Redesigning a minibinder for a rubrerythrin domain protein

Our target is a rubrerythrin diiron-binding domain-containing protein from Planctomycetota.

Target sequence: MNVTLNAFEVFEIAEQIERNAAKFYRRAAALFNDPDICKLFFRLAEWEMGHEKIFADMKKQIVGANTASMSFRSGETLPDPRVMAGLAIFGIRAEPTEELHGNENQADILRMAVEKEKDSIVFYNGLKDFLSHAADEDQIDRIIAEEMRHIRLLGESLSQNIKIKEPKK

Starting binder sequence: AAYERIFREKYKDVRRMKREALDEALERLEASDDDDDDAAEAAAKAYASAHRHEFKELFDLYRALVRQQQ

Modelled complex:
């Protein structure tokens, strides 16, 4: 049967979410002098870039399979990728510089990061509704598990932040 | 337009409910002292299997609203 264009849109949205997450973490890393926090944020940015590549590859596989379906499906109006990416990032801003002003303390940034990771998990689990192959769903589940580990690392850093001094300005 | 606002409002409610379930799953994972990636994958699958199909309804609504405006 036809592979739906919704799977292509799913991966475009996810790819954009991960790109924005990586940008957020890189900017967060630039706000602090504490080398342990900077290292954590750079590691998180690298992991989110890895997820972006996974989604990009999954999207490319759909394009090869969907050529005829895309032509047929254009008349049925699929969700606009840019609108969907904007909706997907309501907890992760499209412009991370609008969220980070430079005067946030470490606890604030860590709490923002935890909320963004949680929102990503909720959204990714919802996107599975549009997938038809178990292998694709399994890949999403693996990414969700990695996001849960990110939350664990961030939570550990938050617990230690009771002892951490104010961030640089 | 209006359809984006309706979608955001409805998604916000679904998000809140799913966040509560996610917090429970994360608390169970935190209580585990396994460093094993398999424990995180099991927690992700348990959470994922409990909360399906609500987003398809939301996105189908969005597609219907966009189609009406074309």
């Amino acid at each position: 049967m036809n592979v739906t264009l919704n799977a292509f849109e799913v991966f475009e949205i996810a790819e954009q979410i991960e790109r924005n997450a990586a940008k957020f973490y890189r900017r967060a890393a630039a706000l602090f002098n504490d080398p342990d926090i900077c290292k954590l944020f750079f590691r998180l940015a690298e992991w989110e870039m890895g997820h972006e590549k996974i989604f990009a590859d999954m999207k490319k596989q759909i394009v090869g399979a969907n050529t005829a379906s895309m032509s047929f499906r254009s008349g049925e109006t699929l969700p606009d990728p840019r609108v969907m990416a904007g909706l997907a990032i309501f907890g992760i801003r499209a412009e991370p510089t609008e969220e980070l002003h430079g005067n946030e303390n470490q606890a604030d940034i860590l709490r923002m990061a935890v909320e963004k990771e949680k929102d990503s998990i909720v959204f990714y689990n919802g996107l599975k509704d549009f997938l038809s192959h178990a292998a694709d769903e399994d890949q999403i589940d693996r990414i969700i598990a990695e996001e849960m580990r990110h939350i664990r690392l961030l939570g550990e850093s938050l617990s230690q932040n009771i002892k951490i001094k104010e961030p640089k300005k | 337009a209006a359809y984006e606002r309706i979608f955001r409002e409805k998604y916000k409610d679904v998000r809140r409910m799913k966040r509560e379930a996610l917090d429970e799953a994360l608390e169970r994972l935190e209580a585990s002292d396994d460093d094993d990636d398999d424990a995180a994958e099991a927690a992700a699958k348990a959470y994922a299997s409990a909360h399906r199909h609500e987003f398809k309804e939301l996105f189908d609504l969005y597609r219907a609203l966009v189609r009406q405006q074309q």

All the structures and effects here come from computation, and none from experiment.

We begin with L26I+E30G+K45N+F55V, which is a poorer predicted binder than the starting design, our reference. In that design the binder's F55 lies against target V122, F123 and G126, its L26 against K118, M148 and I151, and its K45 forms a salt bridge with D138. The mutant cannot be placed reliably on the target. A smaller side chain at 55 and a missing charge at 45 could both hurt, but we cannot separate the replacements.

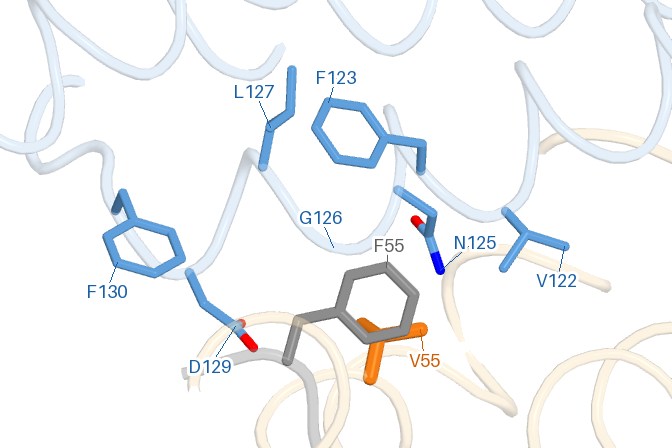
F55V is shown near target V122, F123 and G126, with the old side chain gray, the new one orange and target residues blue. These views use one predicted model apiece and draw its polar contacts as dashes; only those that persist from model to model count as bonds in the text.

With L26D+D33Q+R67Y, the modelled interaction gets much weaker, and again no dependable complex emerges. The binder's D33 and R67 only graze the target in the reference, so suspicion falls on position 26. Aspartate there would put a charge against the nonpolar M148 and I151 of the target.

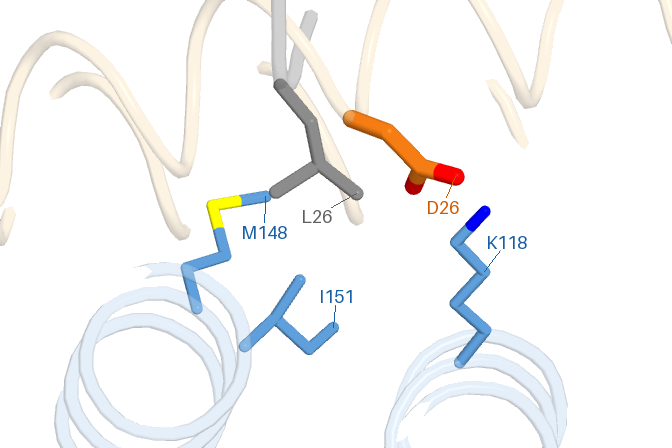
L26D is laid onto the reference pose beside target K118, M148 and I151.

L26E+S32P+E54L brings a large predicted loss, with no trustworthy binding geometry. Glutamate at 26 might reach the target's K118, but it would be a poor substitute for leucine against M148 and I151. Proline at 32 could also disturb the end of the binder's first helix.

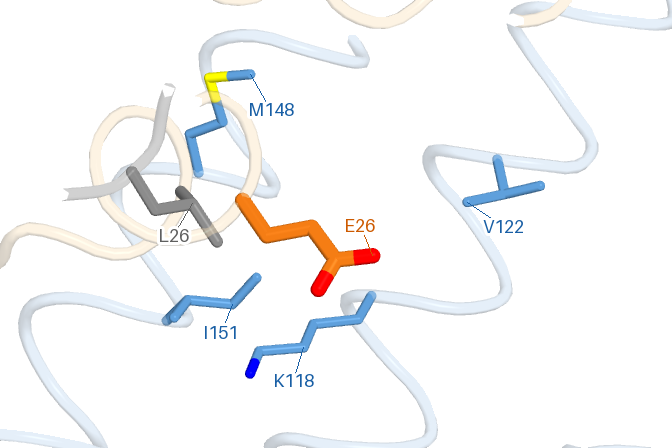
L26E is overlaid on the reference pose with target K118, V122, M148 and I151.

Next is R19L+L26Y+R67A, which is expected to be a weaker binder. In the reference, the binder's R19 forms salt bridges with target E115 and D119, something leucine cannot do. Tyrosine may also be too bulky for position 26. The mutant's placement is uncertain, so both explanations are inferences from the old contacts.

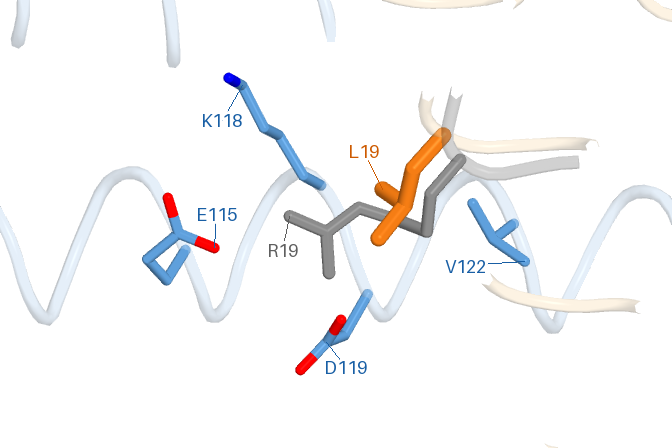
R19L appears with target E115, K118, D119 and V122.

E4V+Y11I+H51L is inferior by the score and also lacks a reliable pose. The binder's E4 and Y11 make only glancing contacts in the reference, while its H51 has a backbone hydrogen bond to target N125. Leucine retains those backbone atoms, so the contacts offer no clear explanation.

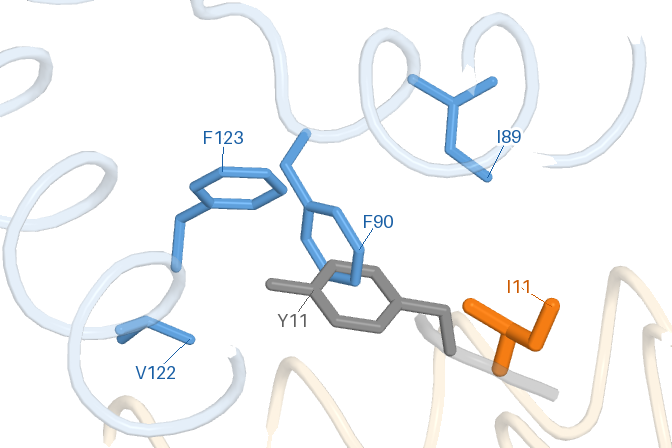
Y11I is drawn with target I89, F90, V122 and F123.

Now take Y47L alone, a far better predicted binder. Tyrosine at this position in the binder's second helix rests against target I121 and N125, whereas the leucine makes a backbone hydrogen bond to N125. The binder's K18 also gains a hydrogen bond to N125, its A43 meets target M148, and its A44 trades M148 for D141. The smaller side chain plausibly lets the helix settle more snugly. This mutant becomes the reference.

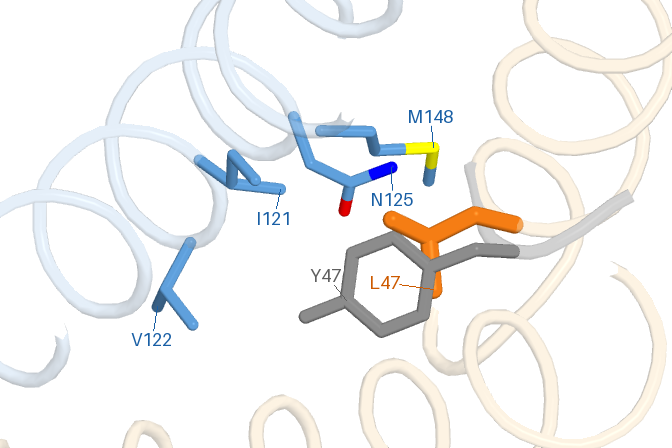
Y47L sits among target I121, V122, N125 and M148.

On that background, L47A+A48R+V66Y gives a predicted loss. The binder's R48 gains a salt bridge to target D129, though close to the positive K128, and its Y66 reaches target P79. However, the pose shifts, and the hydrogen bonds from binder positions 18 and 47 to N125 disappear. Alanine may leave too little side chain at 47 to seat the helix.

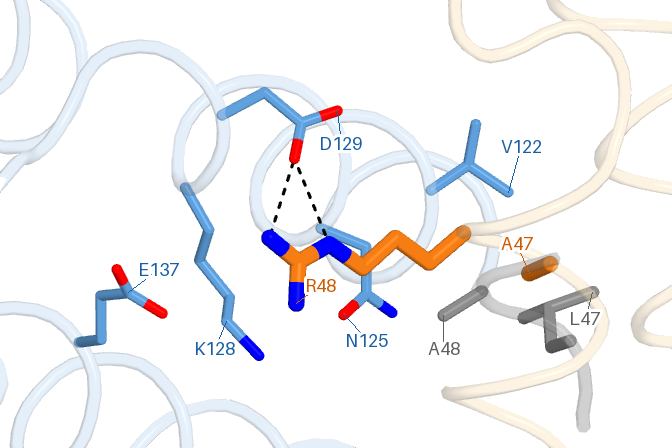
A48R and L47A are shown near target V122, N125, K128 and D129, with the old binder laid onto the new pose.

K18E+A40S+R63A is a poorer predicted binder. The binder's E18 still touches target V122 but lacks lysine's hydrogen bond to N125, and S40 adds a contact with target R149. At binder position 63, alanine stays against target V3 but gives up the salt bridge to E9. A couple of backbone hydrogen bonds to target D129 also go. The lost salt bridge is a plausible cause, though it is not isolated here.

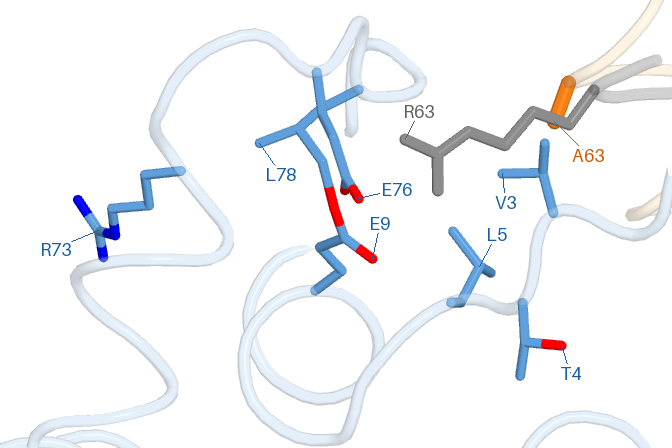
R63A is seen with target V3, L5, E9 and E76.

For Y3R+V14Y+E41L, the modelled interaction gets stronger. The binder's E41 only skims target R142 and A145, while L41 nestles against D141 and R142, perhaps helped by removing a negative charge near D141. Binder Y14 makes light contacts and R3 no lasting ones. The pose also shifts, bringing the binder's F7 and F55 onto target F90 while L47 loses its hydrogen bond. No single replacement can take the credit, and all three pass into the new reference.

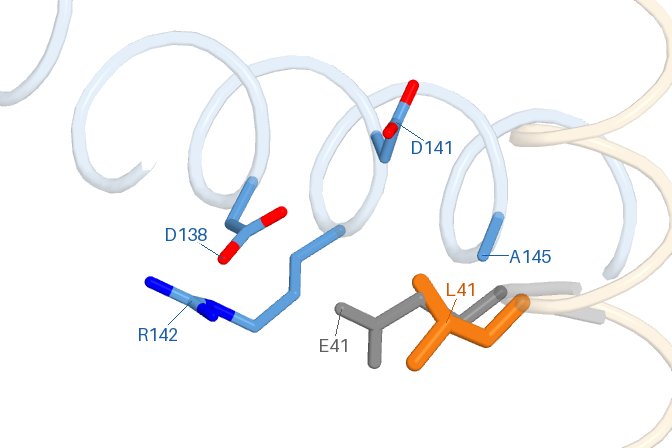
E41L faces target D138, D141, R142 and A145.

K45R+F55Q+F59Q+D60H is expected to be a weaker binder. In the reference, F55 and F59 on the binder's third helix share a nonpolar target patch that includes V10, F90 and F130. The glutamines give up most of it and hydrogen bond to target D129, while H60 loses aspartate's hydrogen bond to target N6. The new polar contacts, including a salt bridge from binder R45 to D141, apparently do not repay the lost packing.

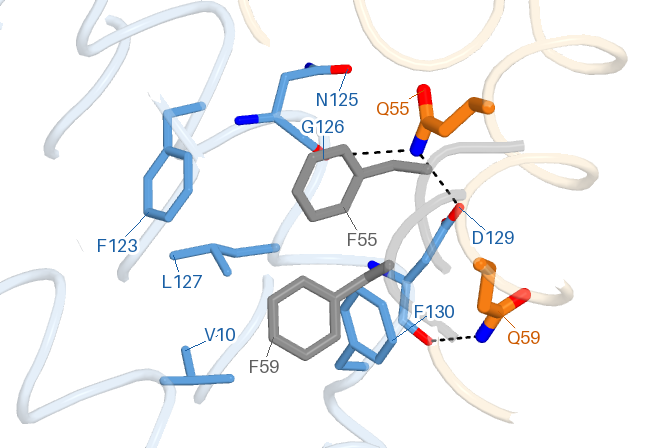
F55Q and F59Q are drawn with target V10, F123, D129 and F130.

The single replacement L22F is far inferior by the score. Phenylalanine keeps leucine's contacts with target K118, I121 and M148 and even adds I151. Elsewhere some contacts form, but the binder's L41, A44 and F55 lose target R142, D141 and V10, respectively. The larger ring on the first helix may act as a wedge, so touching more of the target locally need not improve the whole fit.

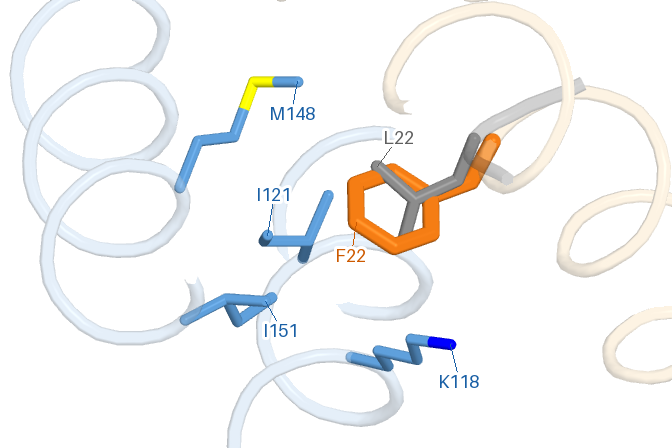
L22F lies beside target K118, I121, M148 and I151.

K18S+A40G+F55M produces a large predicted loss. The binder's S18 lacks the hydrogen bond to target N125, and G40 hardly reaches A145. Methionine at 55 keeps target F123, G126 and F130 but loses V10, F90 and the backbone hydrogen bond to D129. A flexible chain probably fills this site less well than a flat ring, although the other replacements may share the blame.

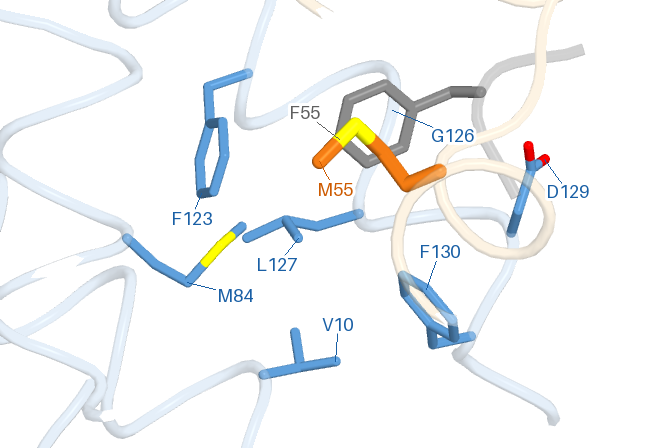
F55M is shown with target V10, F123, G126 and F130.

L22W+D37Q+K56I+F59W is a much poorer predicted binder, and its position on the target is unresolved. Tryptophan at 22 is larger still than the phenylalanine we have already seen, and at 59 it may overfill the site by target V10, I13 and F130. The binder also loses the charge with which D37 pairs with target R149.

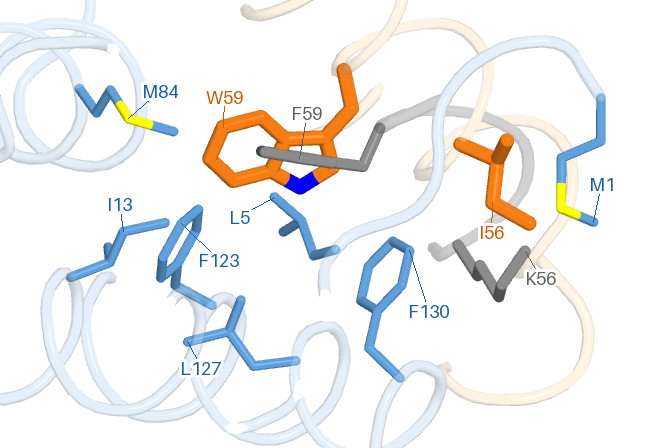
F59W and K56I appear with target I13, F123, L127 and F130.

With L22A+L47F+R52E, the modelled interaction becomes far weaker, and no credible pose is found. Alanine at 22 probably leaves a gap against target K118, I121 and M148, while phenylalanine returns a ring to 47, where leucine outperforms tyrosine. R52E reverses a binder charge that pairs with target D129 and E137, so repulsion may contribute too.

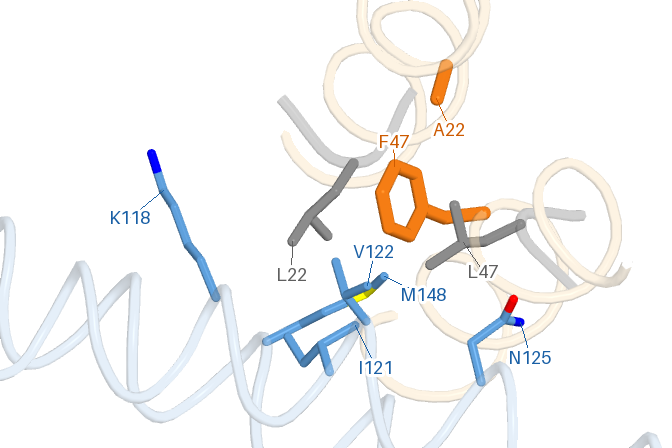
L47F and L22A are laid onto the reference pose near target K118, I121, N125 and M148.

R8L+F55W+Y62K is expected to be a much weaker binder. The binder's L8 gains firmer contact with target I89, but W55 loses target V10 and the backbone hydrogen bond to D129. In the reference, binder Y62 lies on target G86, I89 and F90 and hydrogen bonds to the backbone of R82 and G86. Lysine exchanges all of that for contact with L87. Either replacement in the third helix could explain the result.

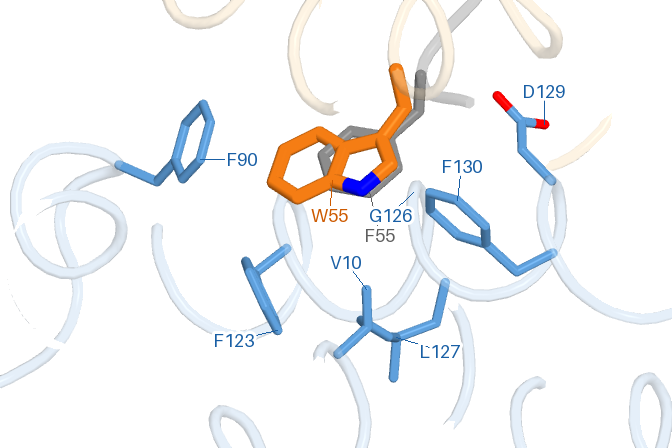
F55W sits among target V10, F90, F123 and F130.

D36Q+R52I+Y62F+R63K comes out inferior by the score. Binder position 36 stays clear of the target, and K63 preserves the salt bridge to target E9. Isoleucine at 52, however, loses arginine's salt bridges to target D129 and E137. Without its hydroxyl, the ring at 62 loses its hydrogen bonds and moves to target M84 and L87. These polar links seem worth keeping, though their effects are entangled.

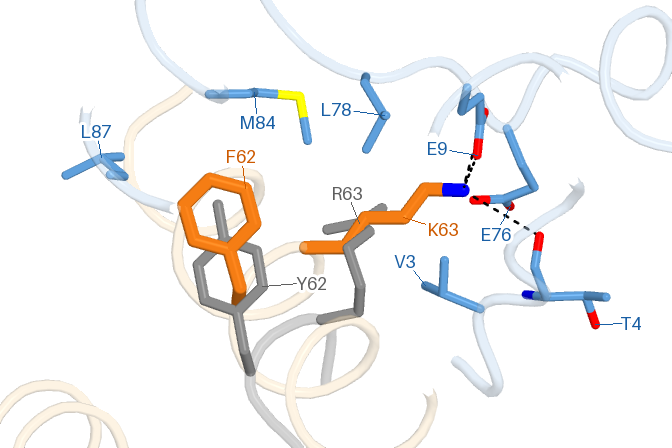
Y62F and R63K are seen with target E9, M84 and L87.

E4N+K18E+A48G+H51S yields a predicted gain and becomes the reference. The binder's E18 keeps target V122 but loses the hydrogen bond to N125, its G48 and S51 only brush N125, and N4 makes no stable contact. Those contacts do not explain the gain. It may come from small adjustments elsewhere, as binder L29 reaches target M148 and F55 reaches L127. Notice that K18E also occurs in an earlier losing mutant, so a group's outcome is no verdict on each member.

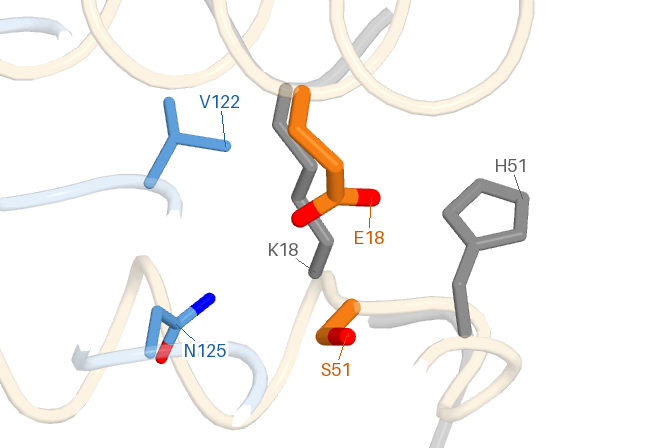
K18E and H51S are drawn beside target V122 and N125.

This is the best design overall. It carries Y3R+E4N+V14Y+K18E+E41L+Y47L+A48G+H51S, has a confidently modelled interface, and is a far better predicted binder than the starting design.

Final binder sequence: AARNRIFREKYKDYRRMEREALDEALERLEASDDDDDDAALAAAKALGSASRHEFKELFDLYRALVRQQQ

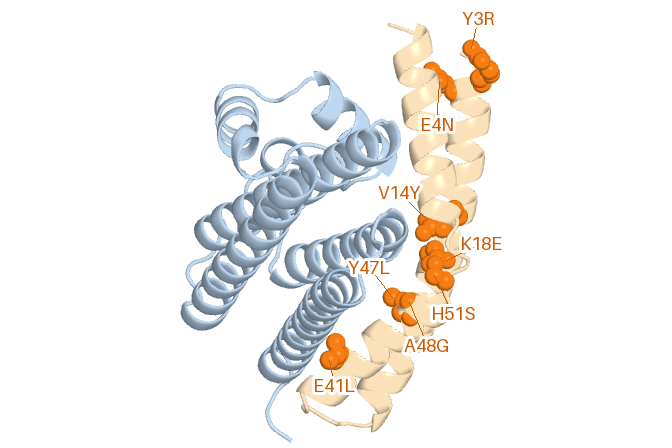
The whole final complex shows the target in pale blue, the binder in pale orange and the side chains that differ from the start as orange spheres.

So what does this target want? Along the surface formed by its K118, I121, N125, M148 and I151, the predictions favor medium-sized nonpolar side chains, with leucine at binder positions 22, 26 and 47. The evidence is cleanest at 22 and 47, where single replacements favor leucine over an aromatic ring. Nearby, binder L41 and the small A40, A43 and A44 fit against the target helix bearing D141, A145 and M148.

Around target V10, I89, F90 and F130, the predictions favor aromatic residues, with phenylalanine at binder positions 55 and 59 and tyrosine at 62, supported by F7 and Y11. The favored design also keeps complementary charges, pairing binder R15 with target D119, R19 with E115 and D119, D23 with K118, D37 with R149, K45 with D138 and D141, and R63 with E9.

The predictions argue against rings at binder positions 22 and 47. More tentatively, because these replacements come in groups, they disfavor alanine at those two positions, acids at 26, departures from F55, F59 and Y62, and loss of the arginines at 19, 52 and 63.